Researcher: The target is a response regulator from Burkholderiales: MSVKAFVVEDNAAIREGLCEALWEMAGIETAGVAASEKAAVAWLTDEANDWDIAIVDLILEPGGSGFGVLHALRNRLPGRRMVVLTGLASADVRAKCEALGSDGVFDKAIETEALMDYCRSLAEGHAPGPAPASDPA

The starting design is an 89-residue minibinder: SYRARKERELQRILDRAFEFLKRKMARVRRKYPIPDQHKGEKQRAVMAVFQLARKIELLAYRYLATMDERILRELRRILRDLEEEDARA

In silico complex, binder last:
């Protein structure tokens, strides 16, 4: 079972490039994509859809934003990661994303390799590991 | 208006540059068809295309914020280099 990603990015060429990079650098399959906040929220909150990590650009179409996606998914299933890839990665933006439940923020100008390292570590952690702990109540 | 004309030129540059980058990515996929053969070369090529796409997007954002003509000249140079690469492919 490979890690499944969802990509929220409104530029088609960048979206395709990110999906290719995720596959080649981290072995992560992209289960879906969205160009808008509304489409992303609809897909990510649909229980029929299976995903492990969402990679979200904060700046989307006029009237929508990645902050809205983060907020909508703040109470997601344990183990599901929400990370941000943005050109606006100031300290204030990072703090806001964290408050909205993001698991990480990556500057799209200088941290694209760090994003791939994070994703590779996630994919490697998905490899077989210790048996799940039994916690009898 | 002057700003509207420059924004239209910027959009034409972006449309062209991203089209060439999509073609460049397709060439990378075709050049390395055998899984795990030349894996490091393929990884570097894929990341180079992705990172250049991100650089172009950042420059476009900065141009729109500043109208700094040096940035538009840099974007024109990047497009020219992509056109030349594509013609040689």
């Amino acid at each position: 079972m490979s890690v499944k990603a969802f990509v929220v990015e409104d530029n088609a060429a960048i979206r395709e490039g990110l999906c290719e990079a995720l596959w080649e650098m981290a072995g992560i399959e992209t289960a879906g994509v969205a160009a808008s906040e509304k489409a992303a929220v609809a897909w990510l909150t649909d229980e029929a859809n299976d995903w492990d990590i969402a990679i979200v650009d904060l700046i989307l179409e006029p009237g929508g934003s990645g902050f809205g996606v983060l907020h909508a998914l703040r109470n997601r299933l344990p183990g599901r990661r929400m990370v941000v890839l943005t050109g606006l990665a100031s300290a204030d933006v990072r703090a806001k994303c964290e408050a909205l439940g993001s698991d990480g923020v990556f500057d799209k100008a200088i941290e694209t390799e760090a994003l791939m390292d994070y994703c590779r570590s996630l994919a490697e952690g998905h490899a077989p590991g210790p048996a799940p702990a039994s916690d009898p109540a | 208006s002057y700003r509207a004309r420059k924004e239209r030129e910027l959009q034409r540059i972006l449309d062209r540059a991203f089209e060439f980058l999509k073609r460049k990515m397709a060439r990378v996929r075709r050049k390395y068809p055998i899984p795990d053969q030349h894996k490091g070369e393929k990884q570097r090529a894929v990341m180079a295309v992705f990172q250049l796409a991100r650089k172009i997007e950042l420059l476009a954002y900065r141009y729109l914020a500043t109208m700094d003509e040096r940035i538009l000249r840099e974007l024109r140079r990047i497009l020219r280099d992509l056109e030349e690469e594509d013609a040689r492919a």

Where do they meet?

Modeller: All structures and outcomes here are computed predictions, not measurements. Two binder helices cover a mostly helical site. The target offers a largely nonpolar patch, including Ala13, Ile14, Gly17, Leu18, Ala21 and Met25, bordered by its acidic Glu9, Glu16, Glu20 and Glu24 and its basic Lys108.

Researcher: The first round is Phe18Glu + Phe20Leu + Lys22Phe, in the binder's first helix. Phe18 rests on target Ala13 and Ile14, Phe20 has no lasting contact, and Lys22 touches target Ala13 and forms a salt bridge with Glu16. Does this make the binder stickier?

Modeller: Yes, it is predicted to be far stickier, and it becomes the working design. Phe22 lies against target Ala12, Ala13 and Glu16, Glu18 grazes the two alanines, and Leu20 stays off the interface. Binder Leu21 and Ala53 now reach target Ala13, and binder Arg29 pairs with target Glu16. Better nonpolar cover around those alanines may explain the gain, but no single substitution can be credited.

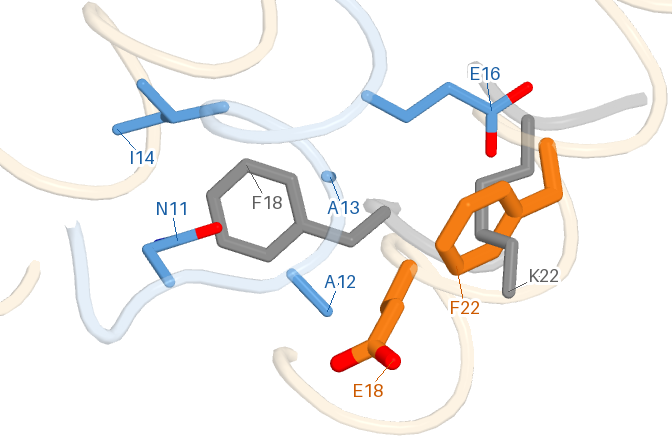
Lys22Phe and Phe18Glu near target Ala12, Ala13, Ile14 and Glu16, with old side chains gray, new ones orange and target residues blue. Here and below, any dashes link polar atoms that lie close in one sampled model; the text counts only contacts that most of the models share.

Researcher: In the binder's second helix, Arg54 now touches target Ile14, Lys108 and Ala109, hydrogen bonding to the backbone of the latter two. Evaluate the effect of Arg54Ile on affinity.

Modeller: Predicted affinity increases greatly, and the substitution joins the working design. Ile54 keeps contact with target Ile14 and Lys108 without the hydrogen bonds, and binder Phe50 gains contact with target Ala21. A compact hydrophobic side chain probably suits the target's isoleucine while removing a positive charge from beside its lysine.

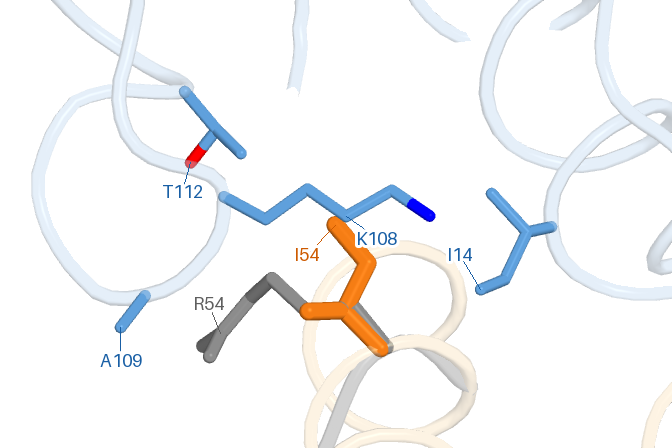
Arg54Ile with target Ile14, Lys108, Ala109 and Thr112.

Researcher: Binder Val46 sits against target Glu20, Ala21 and Glu24. Will the target be bound less tightly after Val46Met?

Modeller: No, about equally tightly in the prediction, so valine stays. Met46 touches the two glutamates but not the alanine. Binder Gln43 gains packing against target Glu24, while binder Met25 leaves target Glu20, so the changes may cancel.

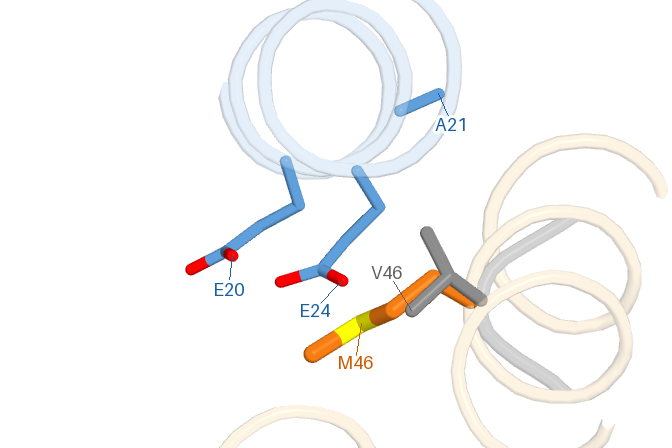
Val46Met with target Glu20, Ala21 and Glu24.

Researcher: Binder Tyr61 leans on target Ile59. Is Tyr61His harmful or helpful?

Modeller: Neither, going by the prediction, and the working design is unchanged. His61 only brushes target Ile59, suggesting that this contact contributes little.

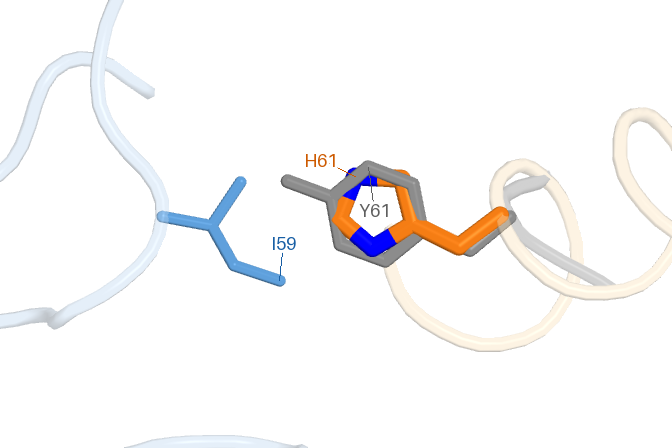
Tyr61His beside target Ile59.

Researcher: Gln37, in a binder loop, has no persistent contact with the target. What's the likely effect of Gln37Lys?

Modeller: No real change is expected, and it is not kept. Binder Gln43 gains packing against target Glu24, but Lys37 finds no steady partner, probably lying too far from the target's acids to matter.

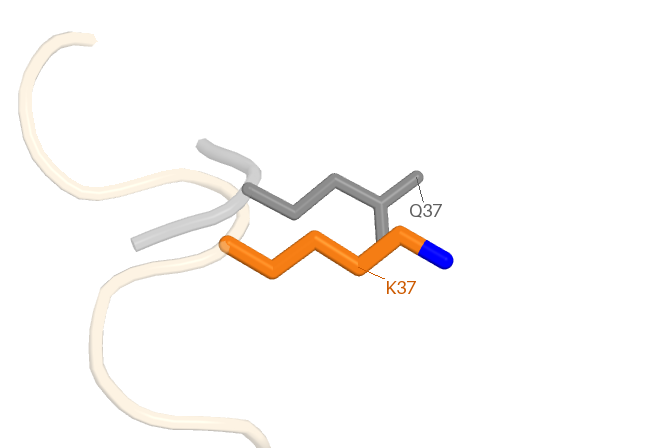
Gln37Lys, with no target residue near enough to draw.

Researcher: Binder Phe50 lies on target Gly17, Leu18, Ala21 and Thr112. Binder Ala53 meets target Ala13 and Ile14, and binder Ile54 meets target Ile14 and Lys108. Does Phe50Ser + Ala53Met + Ile54Leu improve binding, or is it a liability?

Modeller: It's a severe predicted liability and is dropped. The binder cannot be placed reliably, so its new contacts are unknown. Serine may leave the nonpolar patch uncovered, or methionine may crowd a tight spot, but this round cannot separate the three substitutions.

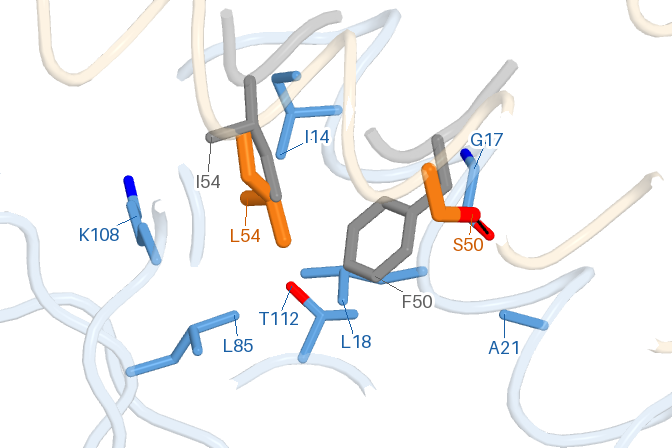
Phe50Ser and Ile54Leu with target Ile14, Gly17, Leu18, Ala21, Lys108 and Thr112.

Researcher: Binder Glu18 grazes target Ala12 and Ala13, binder Lys42 forms a salt bridge with target Glu24, and binder Val46 touches target Glu20, Ala21 and Glu24. Does Glu18Arg + Lys42Phe + Val46Lys make the binder stickier?

Modeller: No, far less sticky as modelled, so the working design stands. No dependable arrangement of the complex emerges. Phenylalanine cannot keep the salt bridge, and lysine may be costly to bury against target Ala21, though neither cause is isolated.

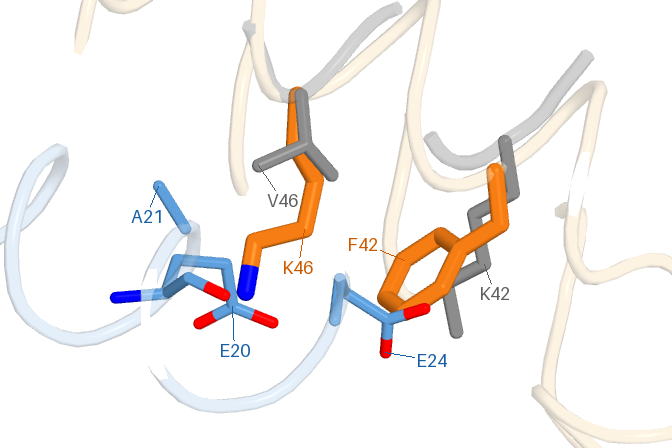
Val46Lys and Lys42Phe, overlaid on the earlier design's pose, with target Glu20, Ala21 and Glu24.

Researcher: Binder Glu57 touches target Asn11 and Ile14, hydrogen bonds to that asparagine and pairs with target Lys108. It also lies near the target's acidic Glu9, Asp10 and Asp57. How does Glu57Asn affect affinity?

Modeller: There is no discernible effect on computed affinity, and glutamate stays. Asn57 retains only the contact with target Ile14. Relief from repulsion may offset the lost salt bridge and hydrogen bond.

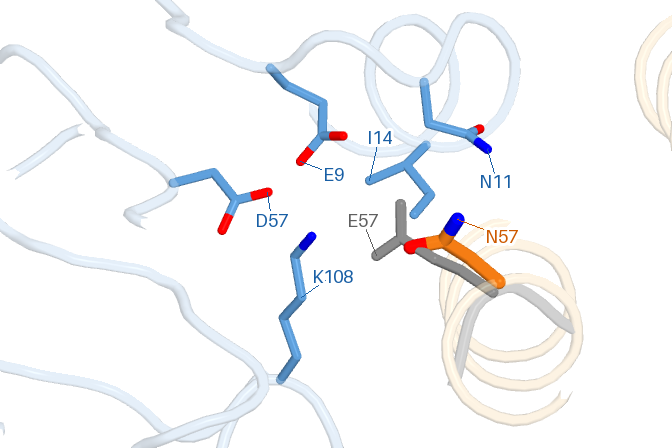
Glu57Asn with target Glu9, Asn11, Ile14, Asp57 and Lys108.

Researcher: Binder Phe50 covers target Gly17, Leu18, Ala21 and Thr112. Will the target be bound less tightly after Phe50Gln alone?

Modeller: Yes, far less tightly by prediction, so it is set aside. Gln50 touches only target Ile14 and Gly17. Binder Val46 also loses target Glu24, and binder Met47 loses target Glu113 and Met116. A flexible polar amide probably fits this nonpolar surface poorly and unsettles its neighbours.

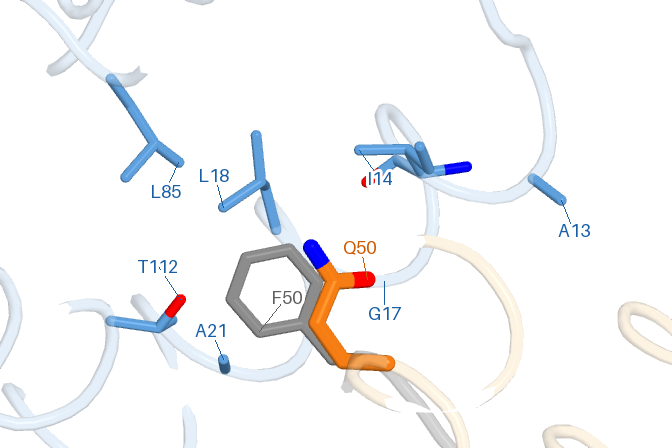
Phe50Gln with target Ile14, Gly17, Leu18, Ala21 and Thr112.

Researcher: The binder's Met25, in its first helix, rests on target Glu20. Is Met25His harmful or helpful?

Modeller: Apparently neither, as modelled, and methionine stays. His25 touches target Glu16 instead. Binder Arg29 loses packing against target Glu20, while binder Gln43 gains it against target Glu24. This acidic edge seems to accept some rearrangement.

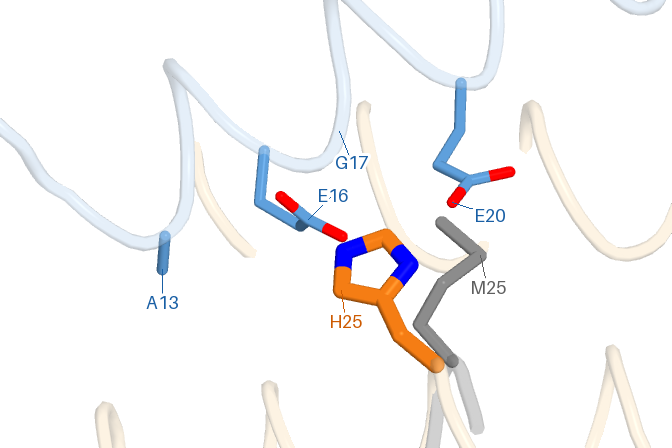
Met25His with target Ala13, Glu16, Gly17 and Glu20.

Researcher: Back at binder Phe50, over target Gly17, Leu18, Ala21 and Thr112, what's the likely effect of Phe50Thr?

Modeller: Likely no real change in predicted binding, and the working design keeps phenylalanine. Thr50 touches only target Gly17, hydrogen bonding to its backbone, and binder Gln43 gains the packing against target Glu24 that binder Val46 loses. The hydrogen bond, from a short, branched side chain, may compensate for the missing ring in a way glutamine does not.

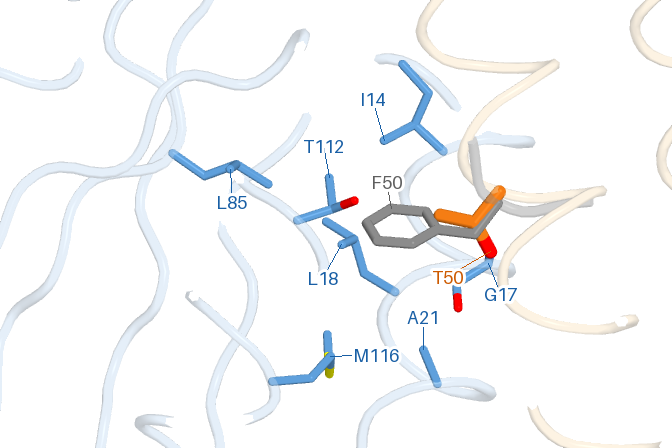
Phe50Thr with target Gly17, Leu18, Ala21 and Thr112.

Researcher: Binder Glu18 makes only glancing contact with target Ala12 and Ala13. Does Glu18Asp improve binding, or is it a liability?

Modeller: Neither; it's predicted to be neutral and is not carried forward. Asp18 skims target Asn11 and Ala13. Shortening a marginal side chain while keeping its charge presumably changes little.

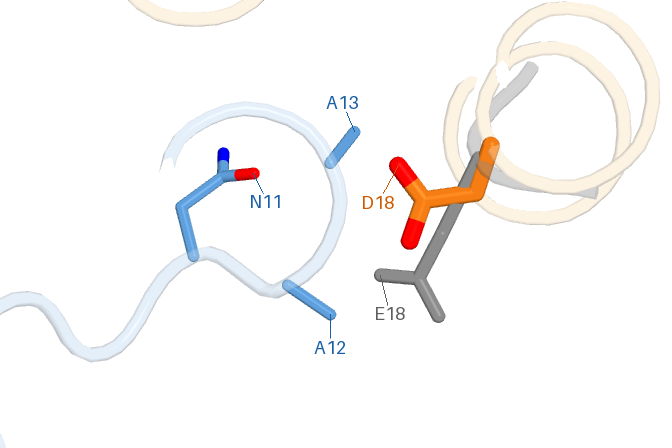
Glu18Asp with target Asn11, Ala12 and Ala13.

Researcher: Binder Phe22 lies against target Ala12 and Glu16, and binder Lys42 pairs with target Glu24. Binder Gln43 hydrogen bonds to that glutamate's backbone and touches target Met25. Does Phe22Tyr + Lys42Glu + Gln43Val make the binder stickier?

Modeller: No, it is predicted to be less sticky and is dropped. Tyr22 keeps the ring's contacts and adds a hydrogen bond to the backbone of target Ala12. However, Glu42 puts negative charge against target Glu24, and Val43 still touches target Met25 but loses the hydrogen bond. Those costs plausibly outweigh the new bond, though their shares are unknown.

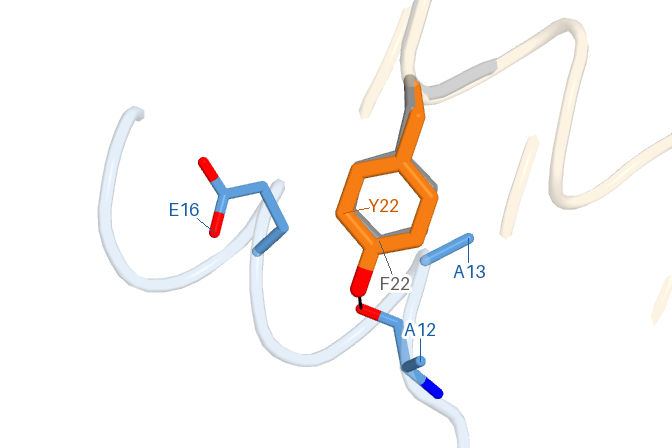
Phe22Tyr with target Ala12, Ala13 and Glu16.

Researcher: Binder Tyr61 contacts target Ile59. Evaluate the effect of Tyr61Asp on affinity.

Modeller: Modelled affinity shows no discernible change, so tyrosine stays. Asp61 has no lasting target contact, which again suggests that this packing is dispensable.

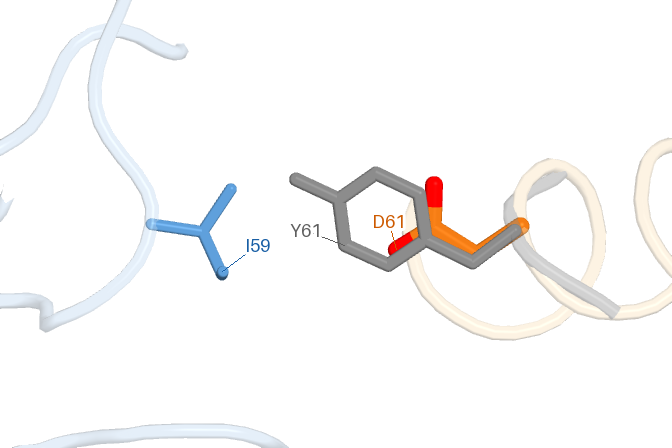
Tyr61Asp beside target Ile59.

Researcher: Binder Glu57 contacts target Asn11, Ile14 and Lys108, beside the acidic cluster. Will the target be bound less tightly after Glu57Ile?

Modeller: No, binding is expected to be about equally tight, and the working design stands. Ile57 rests on target Asn11 and Ile14, while binder Tyr61 leaves target Ile59. As with asparagine, removing attraction and repulsion together may be an even trade.

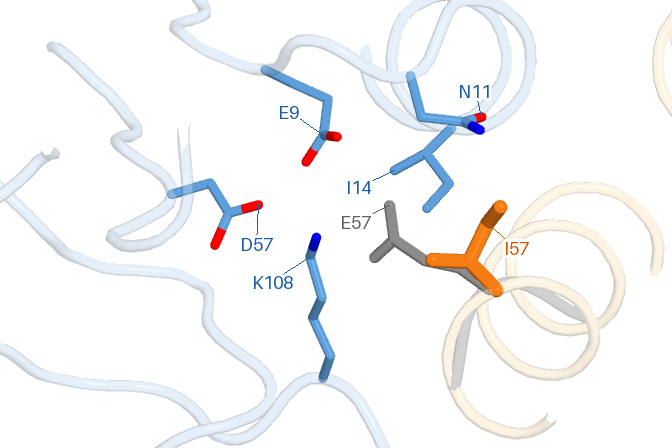
Glu57Ile with target Glu9, Asn11, Ile14, Asp57 and Lys108.

Researcher: Binder Arg29 forms salt bridges with target Glu16 and Glu20, and binder Lys42 with target Glu24. Binder Met47 nestles among target Met25, Thr112, Glu113 and Met116. Is Arg29His + Lys42Arg + Met47Phe harmful or helpful?

Modeller: Neither, according to the prediction, and it is not adopted. His29 hydrogen bonds to target Glu20 in place of the two bridges, Arg42 and Phe47 preserve their predecessors' contacts, and binder Phe50 loses target Ala21. Conserving charge at 42 and hydrophobicity at 47 may be why the set is tolerated.

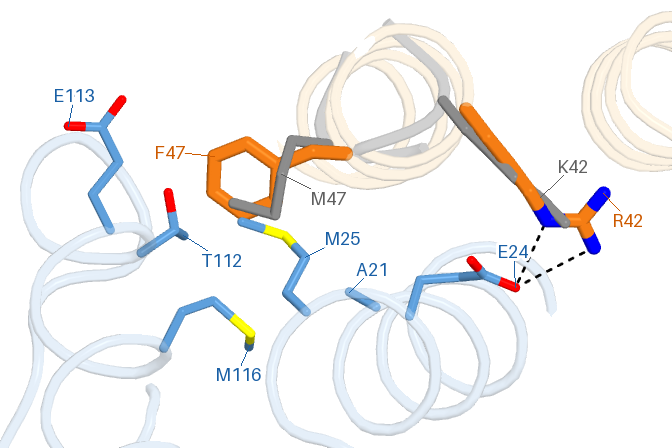
Met47Phe and Lys42Arg with target Glu24, Met25, Thr112, Glu113 and Met116.

Researcher: Binder Gln43 meets target Glu24 and Met25, binder Phe50 covers the patch around target Gly17, and binder Glu57 meets target Asn11, Ile14 and Lys108. What's the likely effect of Gln43Glu + Phe50Glu + Glu57Asp?

Modeller: A large loss in binding is predicted, so the working design is retained. The binder's placement is too uncertain to assign contacts. Burying a carboxylate at 50 and adding negative charge near an acidic target are plausible causes, but no one substitution can be blamed.

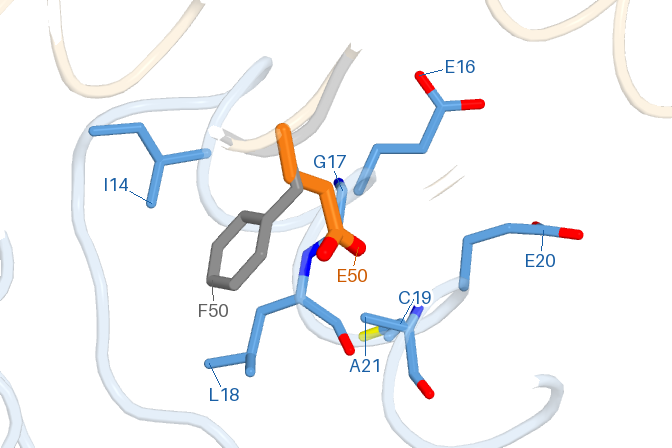
Phe50Glu, overlaid on the earlier design's pose, with target Ile14, Gly17, Leu18, Glu20 and Ala21.

Researcher: Which design ranks best overall?

Modeller: The one carrying Phe18Glu + Phe20Leu + Lys22Phe + Arg54Ile. It is predicted to bind far better than the start, with a confidently modelled interface. Its sequence is: SYRARKERELQRILDRAEELLFRKMARVRRKYPIPDQHKGEKQRAVMAVFQLAIKIELLAYRYLATMDERILRELRRILRDLEEEDARA

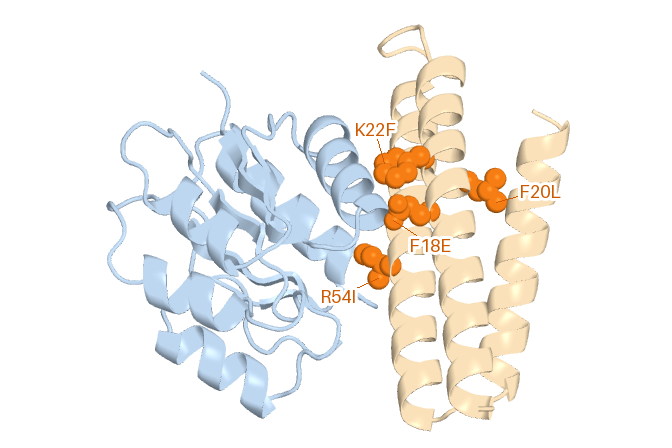
The whole final complex, with the target pale blue, the binder pale orange and side chains that differ from the start as orange spheres.

Researcher: What does this target want from a binder?

Modeller: The predictions favor a mostly nonpolar centre. The clearest single preference is for isoleucine over arginine at binder position 54, against target Ile14 and Lys108. Position 50, over target Gly17, accepts phenylalanine or a hydrogen-bonding threonine. Binder Phe22, Val46, Met47 and Ala53 extend the hydrophobic face, with methionine tolerated at 46 and, in one combination, phenylalanine at 47.

Around that centre, the favored design meets the target's glutamates with positive or hydrogen-bonding side chains at binder positions 29, 42 and 43, although none is varied alone. Positions 37, 57 and 61 tolerate the alternatives tried, and 18 takes either acid.

The predictions argue against glutamine at 50. Less certainly, since these come only in combinations, they disfavor serine or glutamate at 50, extra bulk at 53, lysine at 46, and giving up the salt bridge and backbone hydrogen bond to target Glu24.